# Side-chain substitutions in a minibinder against molybdopterin-guanine dinucleotide biosynthesis protein B

The starting design is an 88-residue minibinder that lies along the strands of its target, molybdopterin-guanine dinucleotide biosynthesis protein B from the Terrabacteria group. None of these binders has been made or assayed, so all structures and outcomes are computed predictions.

Target sequence: MIPVVCIVGESGVGKTTFLEKLIAELKRRGYRVGTIKHNVHGFQLDKPGKDSWRHARAGSDVVVISSPGKLALIERLERELTLDEVAARITGVDLILAEGYKRSDKPKIEVFRREGGNELLSTPDKLIALVTNQPLDLDVPQFDPNDAAGVASLLEAHFLHGSDGR

Starting binder sequence: MPFRPGDFTLTAKAIDTDDAGREVQLVAVLRFDPDAELLESTFAISDGPPSALDGLGKDFAASSRDEAFDRMIDLAEEMFDVADALLQ

A model of the two together, with the target as the first chain:
Amino acid sequence: MIPVVCIVGESGVGKTTFLEKLIAELKRRGYRVGTIKHNVHGFQLDKPGKDSWRHARAGSDVVVISSPGKLALIERLERELTLDEVAARITGVDLILAEGYKRSDKPKIEVFRREGGNELLSTPDKLIALVTNQPLDLDVPQFDPNDAAGVASLLEAHFLHGSDGR
Amino acid sequence: MPFRPGDFTLTAKAIDTDDAGREVQLVAVLRFDPDAELLESTFAISDGPPSALDGLGKDFAASSRDEAFDRMIDLAEEMFDVADALLQ
């Protein structure tokens, strides 16, 4: 099973910027790194005329588009996929970094800024590292936002072992 | 089988024809309401920065099952173009 680690943090704390630095460092070390991003489109059920889809045409559960060097696939799902199931559909990677998923059961690296009275999003048992410019009184490894190399070393030690693992 | 509102997964893969085994893959999971409106999307990429995923599906708009399916085909092609650009 490919390791999945979630990068969490409040909006505006520099989460995405840090994640990109971390990915670049891991790739420099020779690792293949996948990423997962979840988007909420923000629409409520407040639009009239919603009944127009009720008699949608019958269709295939699967559509495949294939040519040399290209494959595209559309599949209907019977249920919502878990984070693990989404990650399992990505192949050829050593590690997956998921942006967000603060309520998942996966290990978390939290990017934190004390400015504005923010509280940590992660529970202590899921937090494996804190990235912050103002260290907290917590018993977890803490790294400066500029220290993507330190975080990469932590991930390497816990999940990657410096070679194709066992 | 009828198309019903629910979740779909899209997979797009670009494979380097000159370097067997080198590939970039994107996966999307899309959740729809009964009216074919896109509620949520999750994108994953096998080798690339999260910024490569920015804007995917931003123009997704559909008011029927047939239209939503056509837009999913369009999105799968867009995902392939991202994968192919990163493979180069």

The binder's first strand pairs backbone to backbone with the target stretch from G69 to L77, and its third strand with the stretch from T35 to H41. Its second strand rests against target R89 and I90, while its helix covers target V63, K70 and I74. Binder D47, D54 and E77 form salt bridges with target K27, K37 and K70, respectively.

Each mutant is built from and compared with the baseline, the best design so far. Substitutions always refer to the binder.

Mutant 1 is F43Y. Binder F43, in the third strand, shares backbone hydrogen bonds with target K37. With F43Y, the binder is expected to bind far less tightly. No reliable placement on the target emerges. Tyrosine can make the same backbone bonds, so the contacts do not explain the loss, though the added hydroxyl may be hard to accommodate.

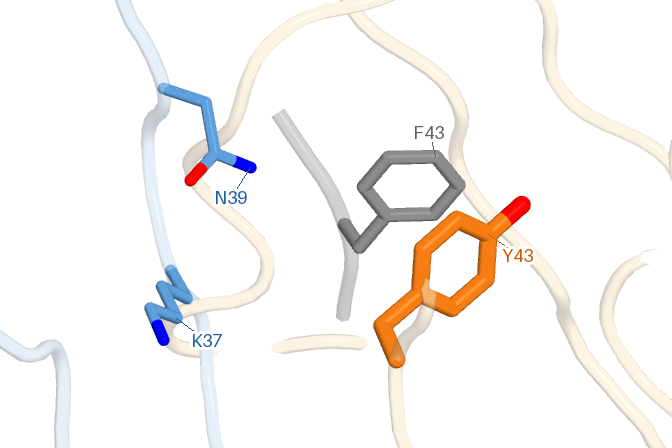
F43Y beside target K37 and N39, with the old side chain gray, the new one orange and target residues blue. Dashes in these pictures mark polar contacts in a single prediction; some don't hold up in repeat predictions, and the text doesn't count them.

Mutant 2 is V27W. Binder V27, in the second strand, rests against target R89 and I90. Following V27W, the complex shows severely impaired predicted binding. The binder's position becomes uncertain. A large indole ring probably cannot fit where a compact valine meets the target.

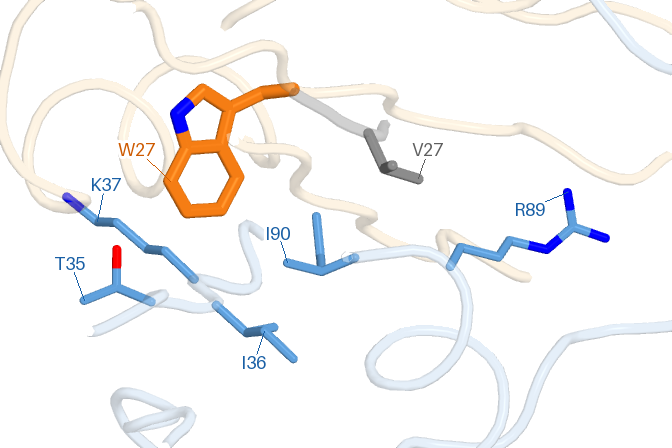
V27W with target I36, R89 and I90.

Mutant 3 is L10A+A44K. Binder L10, in the first strand, touches target I74, and A44, in the third, nestles against target I36 and I90. Here is the computed call for L10A+A44K: binding is sharply down. The pair yields no dependable pose. Alanine may give up hydrophobic contact while lysine forces a long, charged chain between isoleucines, but their effects cannot be separated.

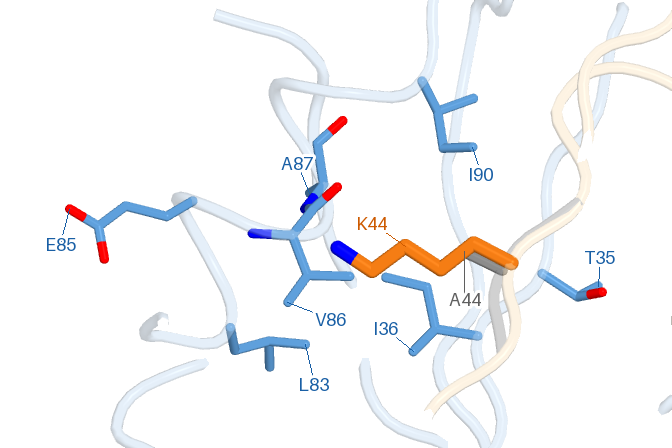
A44K with target I36, V86 and I90.

Mutant 4 is S46A. Binder S46, just past the third strand, grazes target V33, G34, I90, T91 and V93. Against the target, the S46A form is predicted to perform worse than the baseline. Its placement is doubtful. Such light contacts offer little explanation, although the serine hydroxyl might help shape the loop.

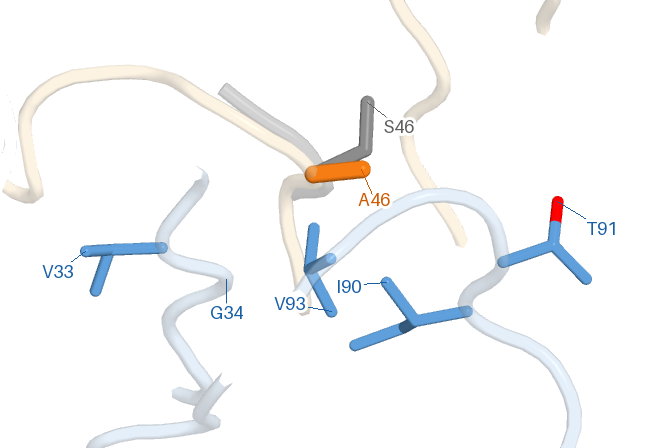
S46A among target V33, G34, I90, T91 and V93.

Mutant 5 is E40Y. Binder E40, in the third strand, lies against target H38 and hydrogen-bonds to it, close to the like charge of target E80. With E40Y tried, binding drops steeply, per the model. No convincing complex forms. Any relief from charge repulsion seems to be outweighed by disturbing the fit with H38.

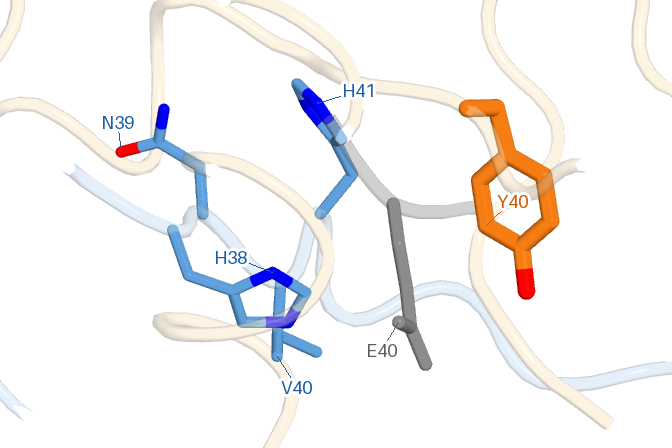
E40Y beside target H38, N39, V40 and H41.

Mutant 6 is I15Q+S64W. Binder I15, in the first strand, touches target G69 and pairs with its backbone, while loop residue S64 has no consistent target contact. With I15Q+S64W, the binder is expected to bind much more weakly. Its pose is unresolved. Glutamine favors strands less than isoleucine does, and tryptophan may crowd the loop, so either could be responsible.

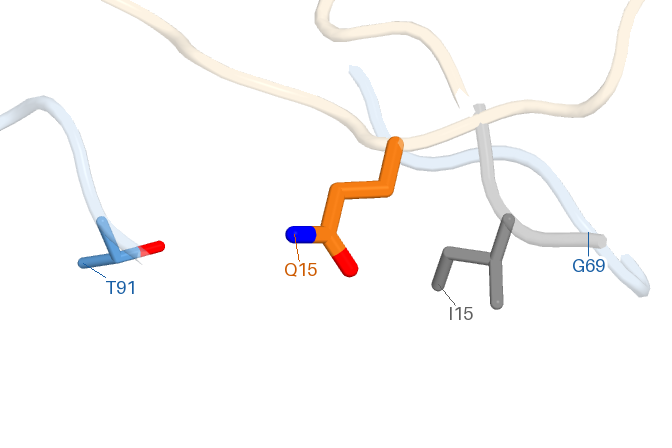
I15Q with target G69 and T91.

Mutant 7 is L53F+D54N, both in the loop after the third strand. Binder L53 brushes target T35 and K37, and D54 forms a salt bridge with K37. Following L53F+D54N, the modelled complex shows greatly impaired binding. The binder finds no trustworthy position. Asparagine removes the charge needed for the bridge, but the bulkier phenylalanine could matter as much.

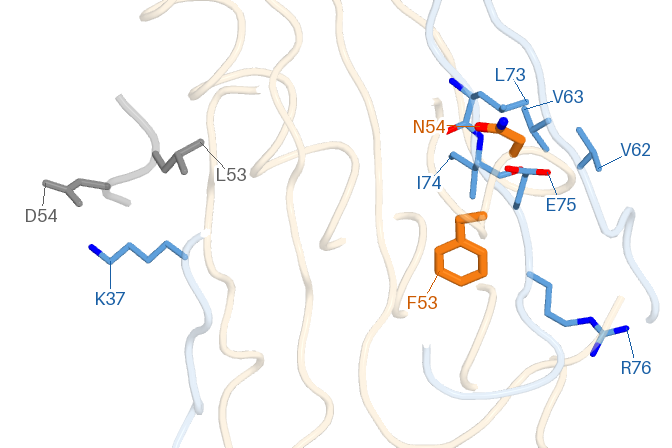
L53F+D54N with target K37, V63 and I74.

Mutant 8 is R65W. Binder R65, in the helix, sits near the like charge of target R57. Here is the predicted call for R65W: binding is up. The tryptophan settles against target F43 and L45. Binder F32 also reaches target F43, binder E37 pairs with that residue's backbone, and binder T9 hydrogen-bonds to target R89, while some contacts elsewhere lapse. Exchanging a repelled charge for a hydrophobic ring probably explains the gain. R65W enters the baseline.

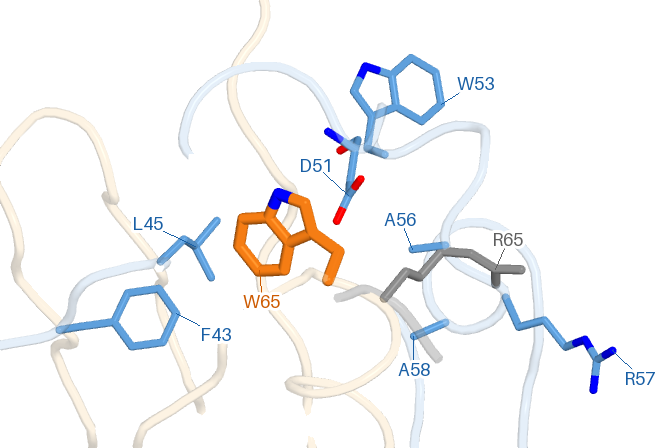
R65W with target F43, L45, W53 and R57.

Mutant 9 is S41G. Binder S41, in the third strand, pairs with the backbone of target N39 and makes a backbone hydrogen bond involving target H38. Against the target, the S41G form is computed to perform far worse than the baseline. No credible pose remains. Glycine can still form backbone bonds, but its flexibility may loosen the strand that presents them.

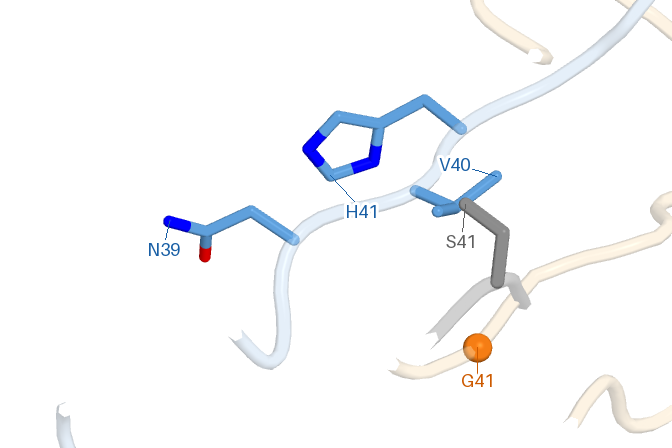
S41G beside target N39, V40 and H41.

Mutant 10 is D54E. Binder D54 holds the loop's salt bridge to target K37. With D54E tried, binding holds roughly steady, per the model. The longer glutamate only skims K37, while binder I45 gains contact with target T35. The exact bridge appears dispensable, at least when the negative charge stays. The baseline keeps D54.

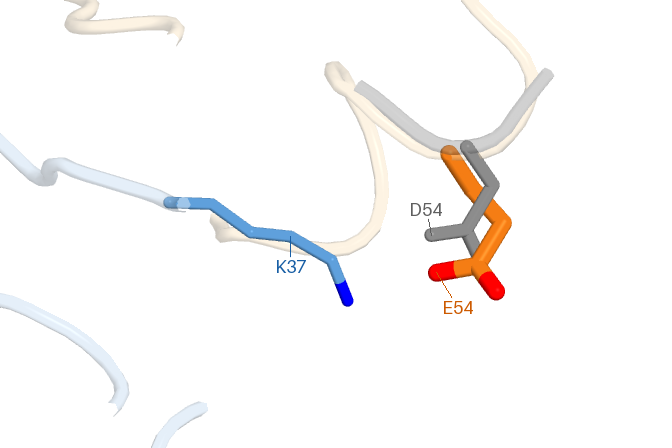
D54E near target K37.

Mutant 11 is R4A. Binder R4, in the N-terminal loop, has no lasting target contact in this baseline. With R4A, the binder is expected to bind less tightly. Alanine lightly touches target R76, and binder W65 gains target A56, but binder E40 and S41 lose contacts with target H38. The cost may be indirect, since the arginine had no firm contact to lose.

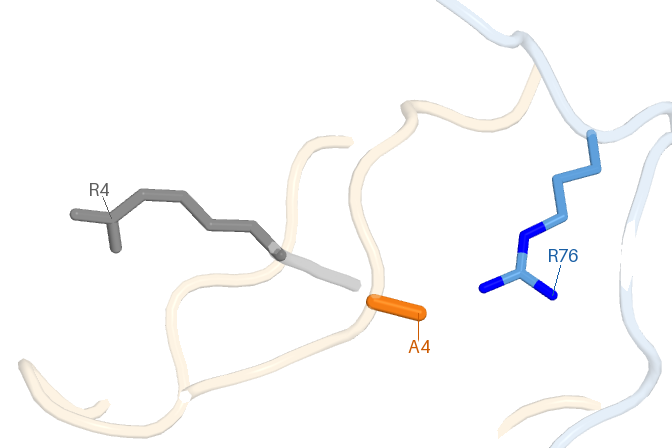
R4A near target R76.

Mutant 12 is D70E+E77Y, both in the helix. Binder D70 makes no regular target contact, while E77 forms a salt bridge with target K70. Following D70E+E77Y, the complex shows improved predicted binding. Binder E70 stays clear of the target, but Y77 and binder F80 now lean on target I65. Binder L38 and F60 lose contacts with target V40 and F43, respectively. Aromatic cover for I65 may be worth more than the salt bridge, although neither substitution is tested alone. Both join the baseline.

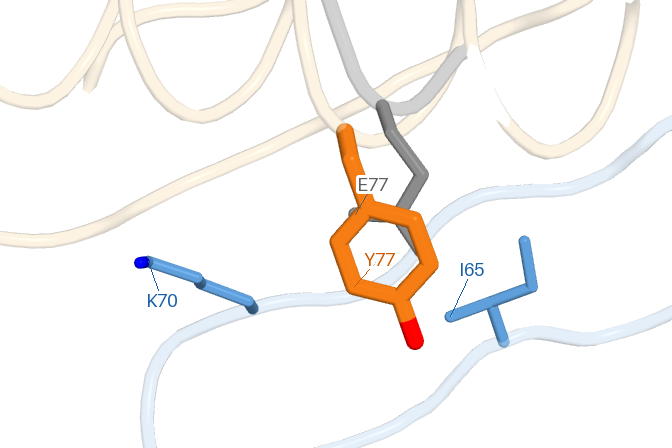
E77Y with target I65 and K70.

Mutant 13 is W65R, which restores the original helix residue. In the current baseline, binder W65 only grazes target S52 and H55. Here is the modelled call for W65R: binding is far down. The placement becomes unreliable. Those faint contacts cannot account for so large a loss, but the result agrees with mutant 8: arginine may again meet repulsion near target R57.

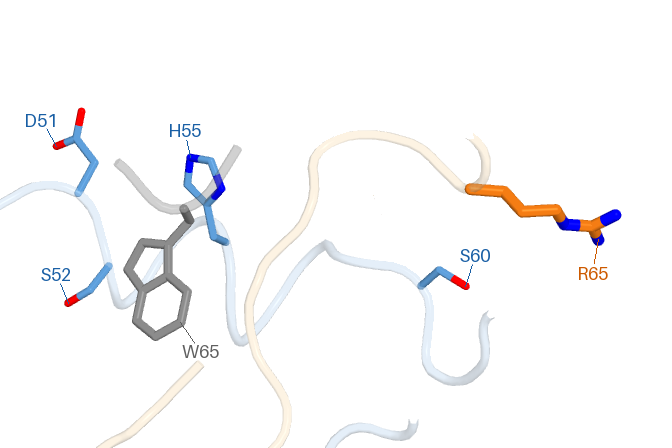
W65R with target D51, S52 and H55.

Mutant 14 is P34L. Binder P34, in the loop between the second and third strands, makes glancing contact with target K50. Against the target, the P34L form is predicted to perform much worse than the baseline. It has no well-defined pose. The contact explains little, but proline restricts the backbone and may hold this loop in a useful shape.

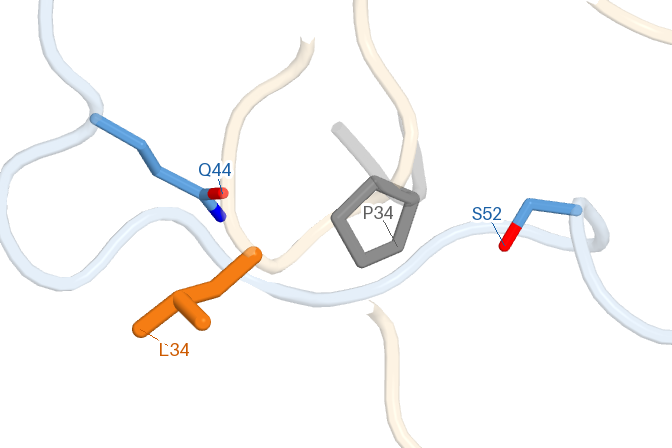
P34L with target Q44 and S52.

Mutant 15 is L53H. Binder loop residue L53 still just reaches target T35 and K37. With L53H tried, binding falls heavily, per the model. The binder cannot be placed with any assurance. This position may need a nonpolar side chain without a rigid ring, which would also fit mutant 7 and cautions against blaming that loss on D54N.

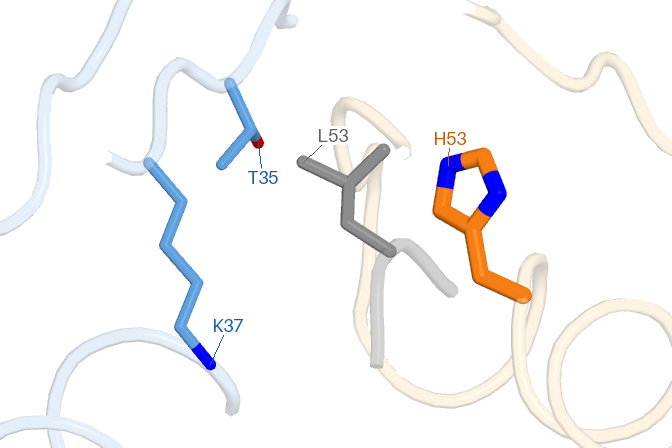
L53H beside target T35 and K37.

Mutant 16 is A44E. Binder A44 tucks its methyl group against target I36 and I90. With A44E, the binder is expected to bind far less tightly. No persuasive pose is found. Together with the lysine in mutant 3, this suggests a tight hydrophobic site that rejects long side chains of either charge.

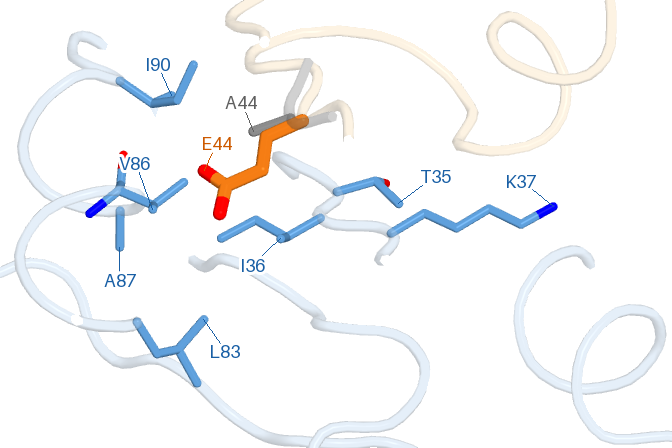
A44E with target I36, V86 and I90.

Mutant 17 is L10F+E40D. Binder L10 touches target I74, while E40 lies against target H38 and V40 and hydrogen-bonds to H38. Following L10F+E40D, the complex shows badly impaired computed binding. Its arrangement is left in doubt. Phenylalanine may crowd I74, or the shorter aspartate may miss H38, consistent with the sensitivity seen in mutant 5. The pair does not reveal which.

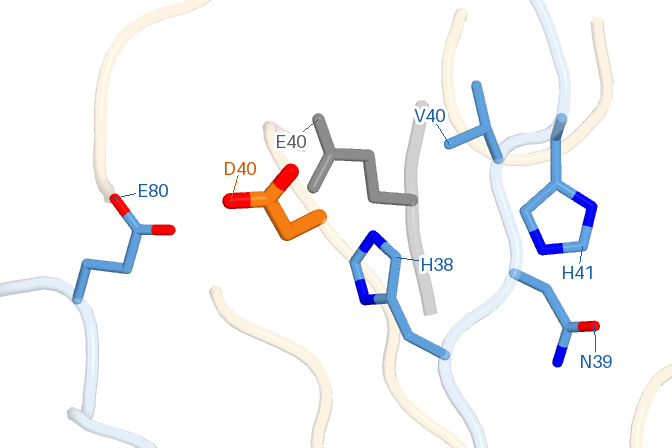
E40D with target H38, V40 and E80.

Mutant 18 is D16V. Binder D16, in the first strand, has no persistent target contact. Here is the predicted call for D16V: binding is strongly up. Valine rests against target K70, and the strand pairing shifts by two residues, so binder T9 partners target L77 instead of E75. Binder D7 lets go of L77, and binder F3 gains target E80. Valine favors strands much more than aspartate does, so it may support the new alignment while meeting the lysine's nonpolar stem. D16V is kept.

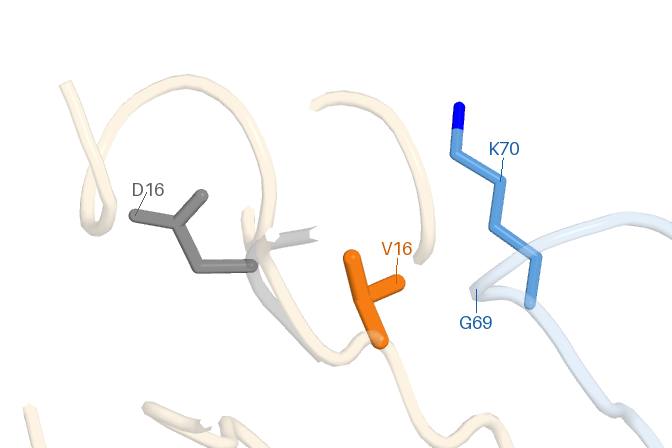
D16V beside target G69 and K70.

The best design overall is D16V+R65W+D70E+E77Y. It is predicted to bind far better than the starting design, and its modelled interface is well defined.

Final binder sequence: MPFRPGDFTLTAKAIVTDDAGREVQLVAVLRFDPDAELLESTFAISDGPPSALDGLGKDFAASSWDEAFERMIDLAYEMFDVADALLQ

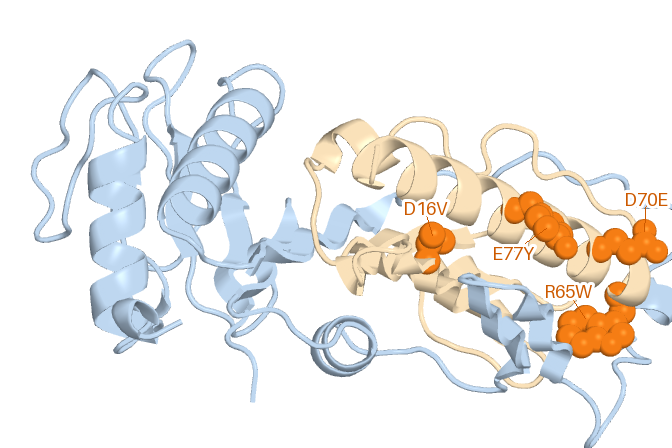
The whole final complex, with the target pale blue, the binder pale orange and the side chains that differ from the start as orange spheres.

For this target, the predictions favor a binder that pairs with both strand edges. Binder T9 through T17 follow target L77 to G69, while binder S41, F43 and I45 pair with target N39, K37 and T35. Strand-friendly valine is preferred at binder position 16, and glycine at 41 or tyrosine at 43 is best avoided.

Around target I36 and I90, the predictions favor compact nonpolar residues, binder V27 and A44, over added bulk or charge. The helix benefits from aromatics. Binder W65, finally lying against target A56 and R76, is preferred to arginine, and Y77, introduced alongside E70, covers target I65.

Binder E40 is worth keeping against target H38, as are the acidic residues D35, D47, D54 and D84 facing target K50, K27, K37 and K70, though glutamate also serves at 54. Finally, the predictions favor retaining binder R4, P34, S46 and L53, because even loop residues with little target contact can be costly to replace.